# Side-chain swaps in a minibinder against GTP cyclohydrolase 1

A binder that pairs with an exposed β-strand must satisfy its backbone hydrogen bonds while accommodating the charged and nonpolar side chains around it. GTP cyclohydrolase 1 from Caldanaerobacter subterraneus subsp. tengcongensis posed this problem for a 67-residue minibinder. All structures and outcomes described here were computed, and none was measured.

Target sequence: MIDKEKIKKAVREILEAIGEDPDREGLLETPDRVARMYEEIFSGLHTDVKDVIKIFQEDEHQEIILVKDIPLYSMCEHHLLPFIGVAHVAYLPRKGRILGLSKVARIVDVLSKRPQLQERLTSEIADTIMEAVNPLGVAVVIEAEHLCMTMRGVKKPGSKTVTSALRGIFRTDQKARAEVMALINSKR

Starting binder: DSATYSITYDAAKKEYSISYKGDGKEKSATLNEDEMDEAVREQGMEPNRNFSDLLYQLEFTIGFFSR

Predicted starting complex, target first:
């Protein structure tokens, strides 16, 4: 449970520290608005990702399962500024064990709604799926823009980060890896 | 048998930051645009600035840290 009163107090102190008047009309509601926003965007901190997992048995299923273009919104832990983009999640089932398709996006959502690093988020999604269904392999790709790069310094839009987490056969077998990456890259 | 690769382009600096984490190791490098083009050619690839080409991004990064 997020402590909204503590957040409101901290936001007021930040406003004072940057030289603003937190009692001016435009800022009167800002501490409360930020506290409510943090309750939403950090809601994944208090959700066990294992609680959103649902596994089905689909005998003889042996094809790569891909969920592309999952919207991704997270907060970089370095500056508490957003990174925004998409996740692509693929896995190769073992012995017909599969996730419900909506649960792949739910895993991404829960793990993203935390203070994060893009690299860690990519790995956590992959590892969550490895633990949940024990697939032959997982590939997770995140492509995102980080506002800490676009807002700070020279303010040059066009910065982008791509991360890939590979597990199982997609880590060890170059042909399998090329095939899954071609699927992820298709229609681009 | 796990790895995570990262490539970031910082448009303000015109620099690439690339990294690898896996097998108990972490490796990283920062390359300007000319160094990136040279590194790509040393792998027998053609330079490509299309960040939507995810296959290109991954294959380069794997190759860079395999040397």
């Amino acid at each position: 449970m997020i402590d909204k009163e503590k957040i409101k107090k901290a936001v007021r102190e930040i406003l004072e520290a940057i030289g603003e008047d937190p009692d001016r009309e435009g800022l009167l509601e800002t501490p409360d608005r930020v506290a409510r926003m943090y309750e939403e965007i950090f809601s994944g901190l208090h959700t066990d990702v294992k609680d959103v997992i649902k596994i089905f048995q689909e005998d003889e299923h042996q094809e790569i399962i891909l969920v592309k273009d999952i919207p991704l919104y997270s907060m970089c832990e370095h500056h508490l500024l957003p990174f925004i983009g998409v996740a692509h999640v693929a896995y190769l089932p073992r012995k017909g064990r599969i996730l419900g398709l909506s649960k792949v996006a739910r895993i991404v959502d829960v793990l993203s709604k935390r203070p994060q690093l893009q690299e860690r988020l990519t790995s956590e999604i992959a590892d969550t799926i490895m633990e949940a269904v024990n697939p032959l392999g997982v590939a997770v790709v995140i492509e995102a823009e980080h506002l800490c790069m676009t807002m700070r310094g020279v303010k040059k839009p066009g910065s982008k980060t791509v991360t890939s987490a590979l597990r199982g056969i997609f880590r060890t077998d170059q042909k399998a890896r090329a095939e899954v990456m071609a699927l992820i890259n298709s229609k681009r | 048998d796990s790895a995570t690769y990262s490539i970031t382009y910082d448009a303000a600096k015109k620099e690439y930051s690339i990294s690898y984490k896996g097998d108990g190791k972490e490796k990283s490098a920062t390359l300007n645009e000319d160094e990136m083009d040279e590194a790509v050619r040393e792998q027998g690839m053609e330079p490509n600035r299309n960040f939507s080409d995810l296959l290109y991004q991954l294959e380069f990064t794997i190759g860079f840290f395999s040397r």

The binder's first strand paired with the target from Lys160 to Leu166, and its second helix lay against a neighbouring surface including target Val141, Glu143 and Met181. Each design was made from the template, the best binder up to that point, and compared with it. All swaps were in the binder.

## The paired strand and its flanks

The first design combined Thr4Asp and Lys14Glu. Thr4, in the first strand, had hydrogen-bonded to target Ser123, while Lys14, in the second, had no stable partner. Predicted binding was slightly stronger, and both swaps entered the template. Asp4 kept the hydrogen bond, touched target Ala165 and formed a salt bridge with Arg167, while Glu14 paired with target Lys156. Charge complementarity probably helped, although neither swap was tested alone.

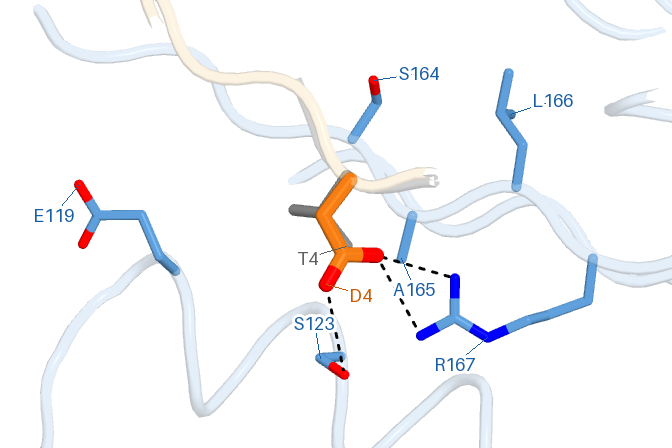
Thr4Asp near target Ser123, Ala165 and Arg167, with the old side chain gray, the new one orange and target residues blue. Dashes in these pictures mark polar contacts in a single prediction; only those that persist from model to model count as bonds in the text.

Thr8Glu replaced a first-strand residue that rested against target Met149 and Thr161 and hydrogen-bonded to the latter. The design scored below the template. Glu8 retained the packing and gained a salt bridge to target Lys155, but lost the hydrogen bond, and binder Asp1 lost contacts too. An extra charge pair apparently could not replace the short threonine's fit.

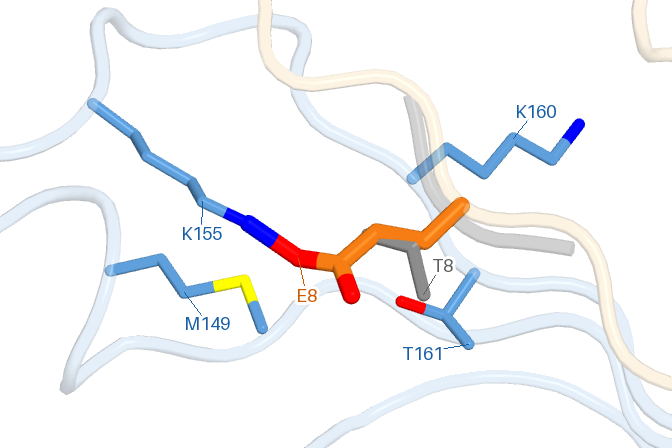
Thr8Glu beside target Met149, Lys155 and Thr161.

In the second strand, Tyr20Leu removed a ring that only grazed target Arg171. Predicted affinity was essentially unchanged, and the template was retained. Leu20 made no lasting target contact, suggesting that the ring had contributed little.

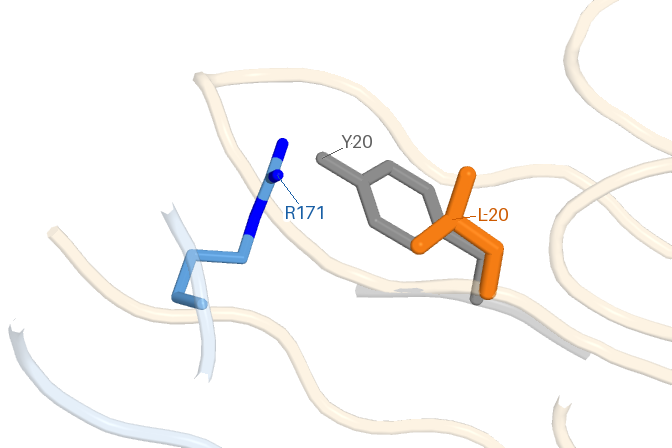
Tyr20Leu with target Arg171.

Asp1Glu was paired with Thr8Tyr. The terminal Asp1 had shared a backbone hydrogen bond with target Gly168 and touched Arg171 and Thr172; Thr8 had bonded to target Thr161. Together the swaps were expected to reduce affinity. Glu1 kept its contacts except Arg171, while Tyr8 lay against target Met149, Lys155 and Ser159 without the Thr161 bond. That loss, shared with Thr8Glu, was a plausible cause.

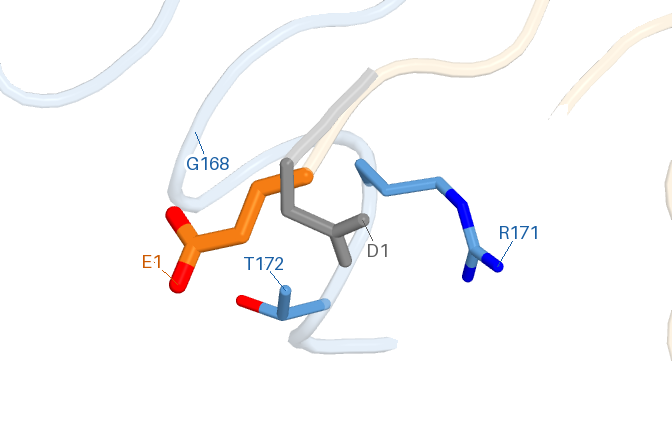
Asp1Glu near target Gly168, Arg171 and Thr172.

The next design carried Asp4Asn, at the salt bridge to target Arg167, and Leu58Gln, where the second helix met target Arg177 and Met181. Predicted binding was weaker. Asn4 hydrogen-bonded to target Ser123 and Arg167, and Gln58 bonded to target Ser164 and kept Met181 but left Arg177. Either the missing charge or the reduced nonpolar packing could have been responsible.

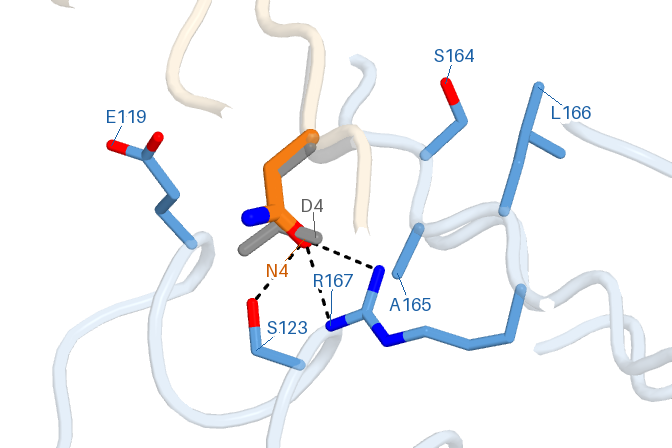
Asp4Asn with target Ser123, Ala165 and Arg167.

## The second helix and the strand beside it

Ile7Tyr and Leu54Asn were introduced together. Ile7 had paired through its backbone with target Val162, and the helix residue Leu54 had sat against target Val141, Glu143 and Val162. The design scored about level with the template and was not adopted. Tyr7 preserved the strand pairing, while Asn54 touched Val141 and made a backbone hydrogen bond to target Asn185. New polar contacts, including a salt bridge from binder Glu59 to target Arg177, may have offset the lost packing.

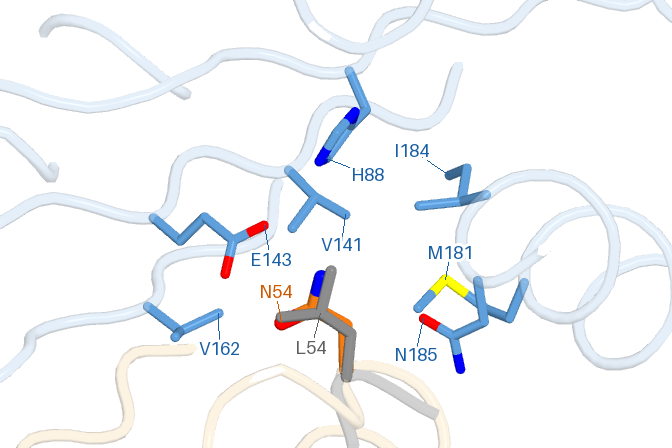
Leu54Asn among target Val141, Glu143, Val162 and Asn185.

Ile7Leu changed the same partner of target Val162, alongside Asp53Asn in the loop before the helix, where Asp53 had hydrogen-bonded to target Asn185. Predicted affinity was lower. Both new residues kept those bonds, so the local contacts did not explain the result.

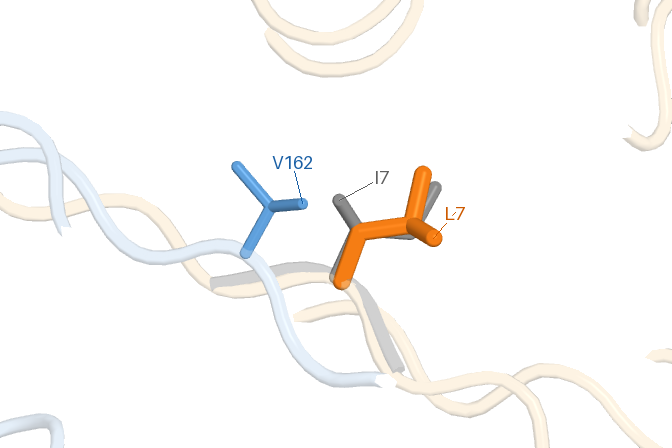
Ile7Leu opposite target Val162.

Leu54Ala, made alone, shortened the side chain lying on target Val141, Glu143 and Val162. This swap was expected to reduce affinity. Ala54 made only a backbone hydrogen bond to target Asn185, and its methyl group was probably too small to cover the surface that leucine had occupied.

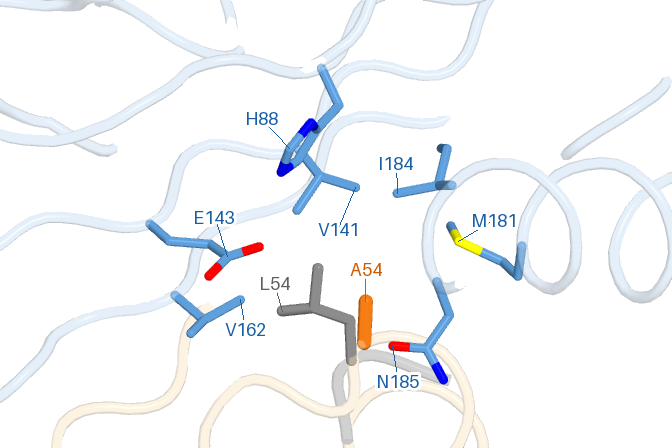
Leu54Ala facing target Val141, Glu143, Val162 and Asn185.

Another design joined Asp53Thr to Gln57Leu. Asp53 had bonded to target Asn185, whereas Gln57, in the helix, had merely brushed target Val162. It scored below the template. Neither new residue held a steady target contact. Losing the Asn185 bond may have mattered, but the earlier Asn53 design had declined with that bond intact.

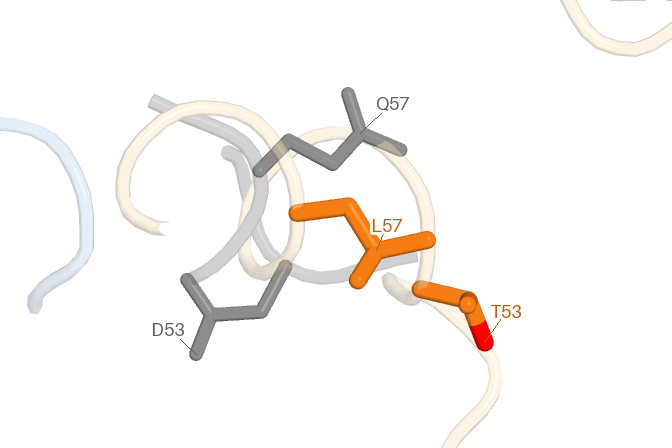
Asp53Thr and Gln57Leu, with the old binder superimposed on the new pose.

Asp4Leu and Asp53Asn replaced the aspartates that engaged target Ser123 and Arg167 from the strand and target Asn185 from the loop. The pair gave weaker predicted binding. Leu4 lay against target Glu119, Thr122 and Ala165, and Asn53 kept its hydrogen bond. Nonpolar contact seemed a poor substitute for the salt bridge at position 4, though Asn53 may have shared the cost.

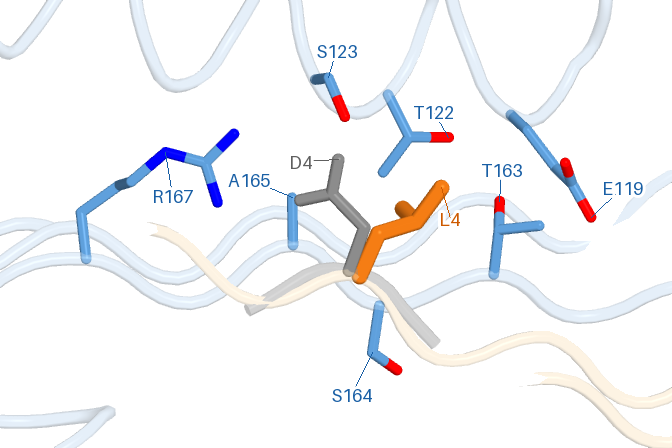
Asp4Leu near target Glu119, Thr122, Ala165 and Arg167.

Ala12Tyr altered a loop residue in faint contact with target Gly153, Val154 and Ser159, and the accompanying Leu54Ser altered the helix over target Val141, Glu143 and Val162. Predicted affinity was lower than the template's. Tyr12 reached target Val154 and Lys155. Ser54 hydrogen-bonded to Glu143 and, through its backbone, to target Asn185, but like alanine it gave up the leucine's packing, a likely source of the decline.

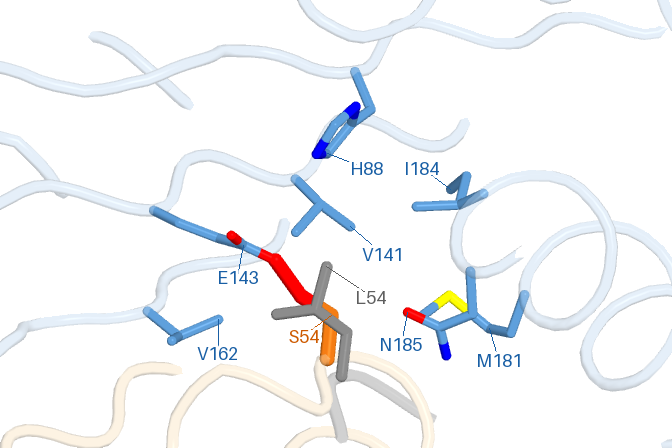
Leu54Ser with target Val141, Glu143, Val162 and Asn185.

Ser6Leu was combined with Asp23Trp. Ser6, in the first strand, had lightly touched target Glu119 and Thr161 through Thr163, and the loop residue Asp23 had formed a salt bridge with target Arg171. The design scored far below the template. Its placement on the target was too uncertain to assign contacts. Crowding at the strand and removal of the salt bridge were both possible causes.

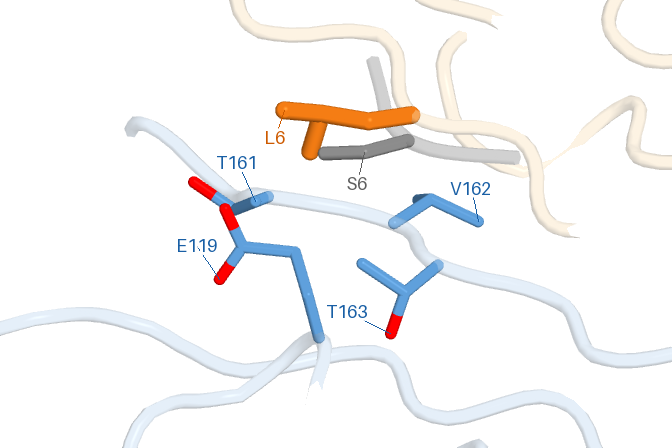
Ser6Leu near target Glu119, Thr161, Val162 and Thr163.

Leu54Tyr put an aromatic ring where leucine had met target Val141, Glu143 and Val162. Predicted binding was stronger, and this design became the template. Tyr54 kept that packing, extended it to target His88 and Ile184, and hydrogen-bonded to His88 and Glu143, with a backbone bond to target Asn185. The ring probably covered the nonpolar part of the site while its hydroxyl satisfied the polar neighbours.

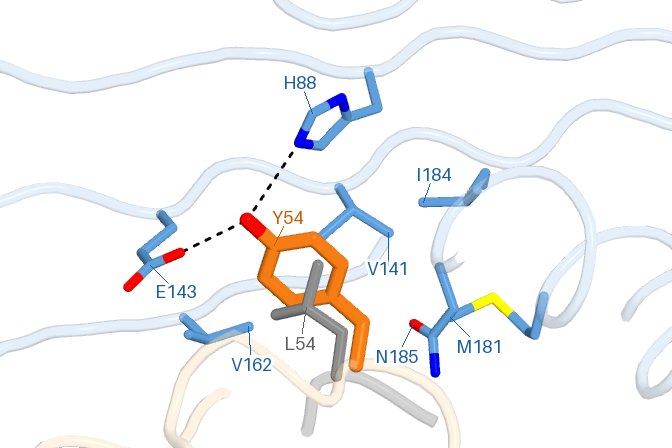
Leu54Tyr among target His88, Val141, Glu143, Val162 and Ile184.

Tyr54Pro then exchanged the ring that bonded to target His88 and Glu143. The swap was expected to reduce affinity sharply. Pro54 touched target Val141, Ile184 and Asn185 without hydrogen bonds, and binder Phe51 lost its hold on target Lys160 through Val162. Besides removing the tyrosine's contacts, proline's constrained backbone may have displaced the preceding loop.

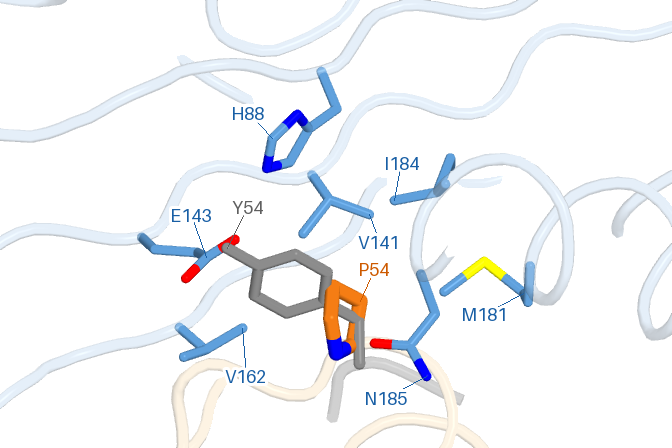
Tyr54Pro beside target His88, Val141, Glu143, Ile184 and Asn185.

Tyr20Phe came with Leu55Gln. In this template Tyr20 hydrogen-bonded to target Arg171, while Leu55, in the helix, rested on target Met181 and bonded through its backbone to Asn185. Predicted affinity was higher, and both swaps were carried forward. Phe20 had no persistent target contact, whereas Gln55 kept the leucine's contacts and added a hydrogen bond to the backbone of target Ala178. That bond offered a plausible explanation, but the swaps were not separated.

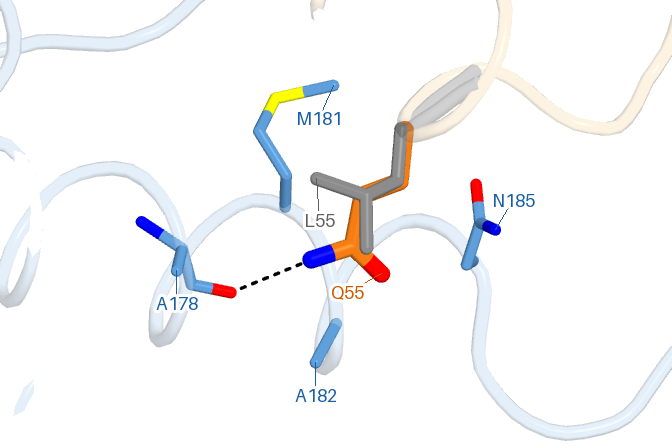
Leu55Gln against target Ala178, Met181, Ala182 and Asn185.

## The amino-terminal end of the strand

Ala3Leu was tested with Thr8Tyr. Ala3 had made backbone hydrogen bonds to target Leu166 and Arg167 and touched Arg171, and Thr8 had bonded to target Thr161. Predicted binding was much weaker. Leu3 stayed paired with Leu166 and leaned on it, but lost Arg167 and Arg171. Tyr8 touched target Met149, Ser159 and Thr161 without a hydrogen bond. Added bulk at either position may have disturbed the strand's fit.

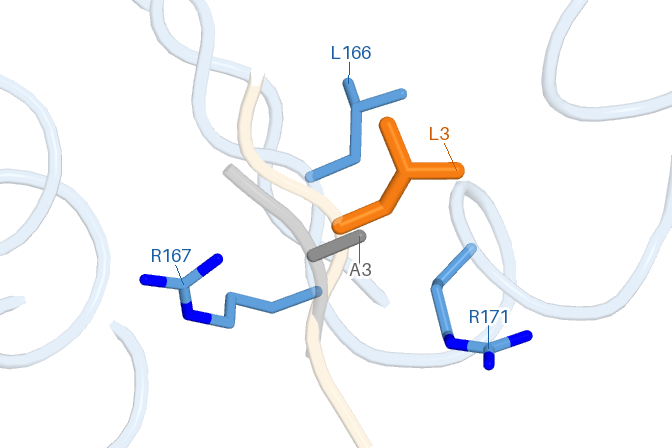
Ala3Leu near target Leu166, Arg167 and Arg171.

Ala3Ile, at the same contact with target Leu166, Arg167 and Arg171, was combined with Asp53Leu, at the hydrogen bond to target Asn185. The result scored far below the template. Ile3 retained the alanine's contacts, but Leu53 scarcely reached Asn185. As in the Leu3 design, binder Asp1 lost its backbone bond to target Gly168 and binder Ile7 its packing against target Val162. This suggested strain along the strand, although Leu53 could also have contributed.

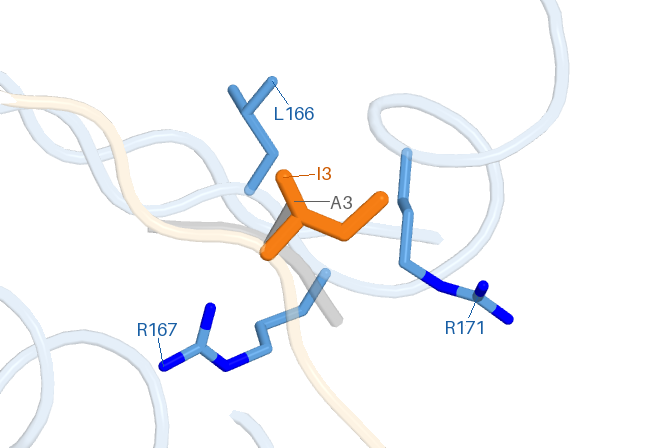
Ala3Ile beside target Leu166, Arg167 and Arg171.

## The interface as a whole

The best design carried Thr4Asp, Lys14Glu, Tyr20Phe, Leu54Tyr and Leu55Gln. It scored far above the starting binder, and its interface was predicted with confidence.

Final binder: DSADYSITYDAAKEEYSISFKGDGKEKSATLNEDEMDEAVREQGMEPNRNFSDYQYQLEFTIGFFSR

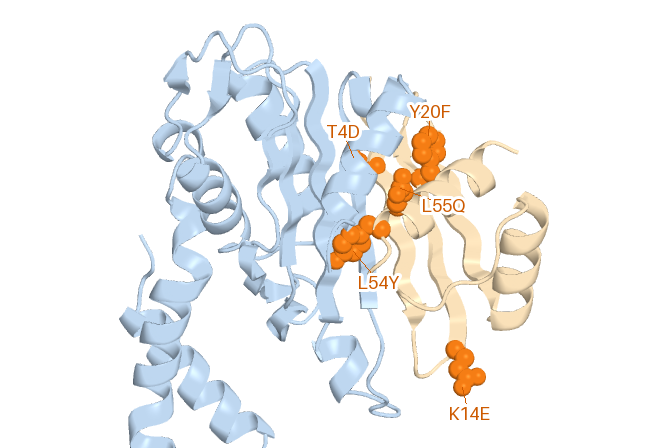
The final complex, with the target pale blue, the binder pale orange and side chains that differ from the start as orange spheres.

The predictions favored a binder whose residues 3, 5, 7 and 9 paired through their backbones with the target strand. Compact side chains appeared to suit positions 3, 6 and 8, where Ala, Ser and Thr were retained, the threonine hydrogen-bonding to target Thr161. Acidic residues at binder positions 4, 14 and 23 met target Arg167, Lys156 and Arg171, and Asp53 bonded to target Asn185, although the evidence for these came from paired swaps.

On the helix, the clearest predicted preference was for tyrosine at position 54, combining broad packing with hydrogen bonds to target His88 and Glu143. Beside it, the favored binder had Gln55 reaching the target backbone and nonpolar Leu58 and Ile62 against target Arg177. The predictions argued against alanine or proline at position 54 and glutamate at position 8. Less directly, they disfavored serine at 54, bulky residues at 3, 6 and 8, and removal of the aspartates at 4, 23 and 53.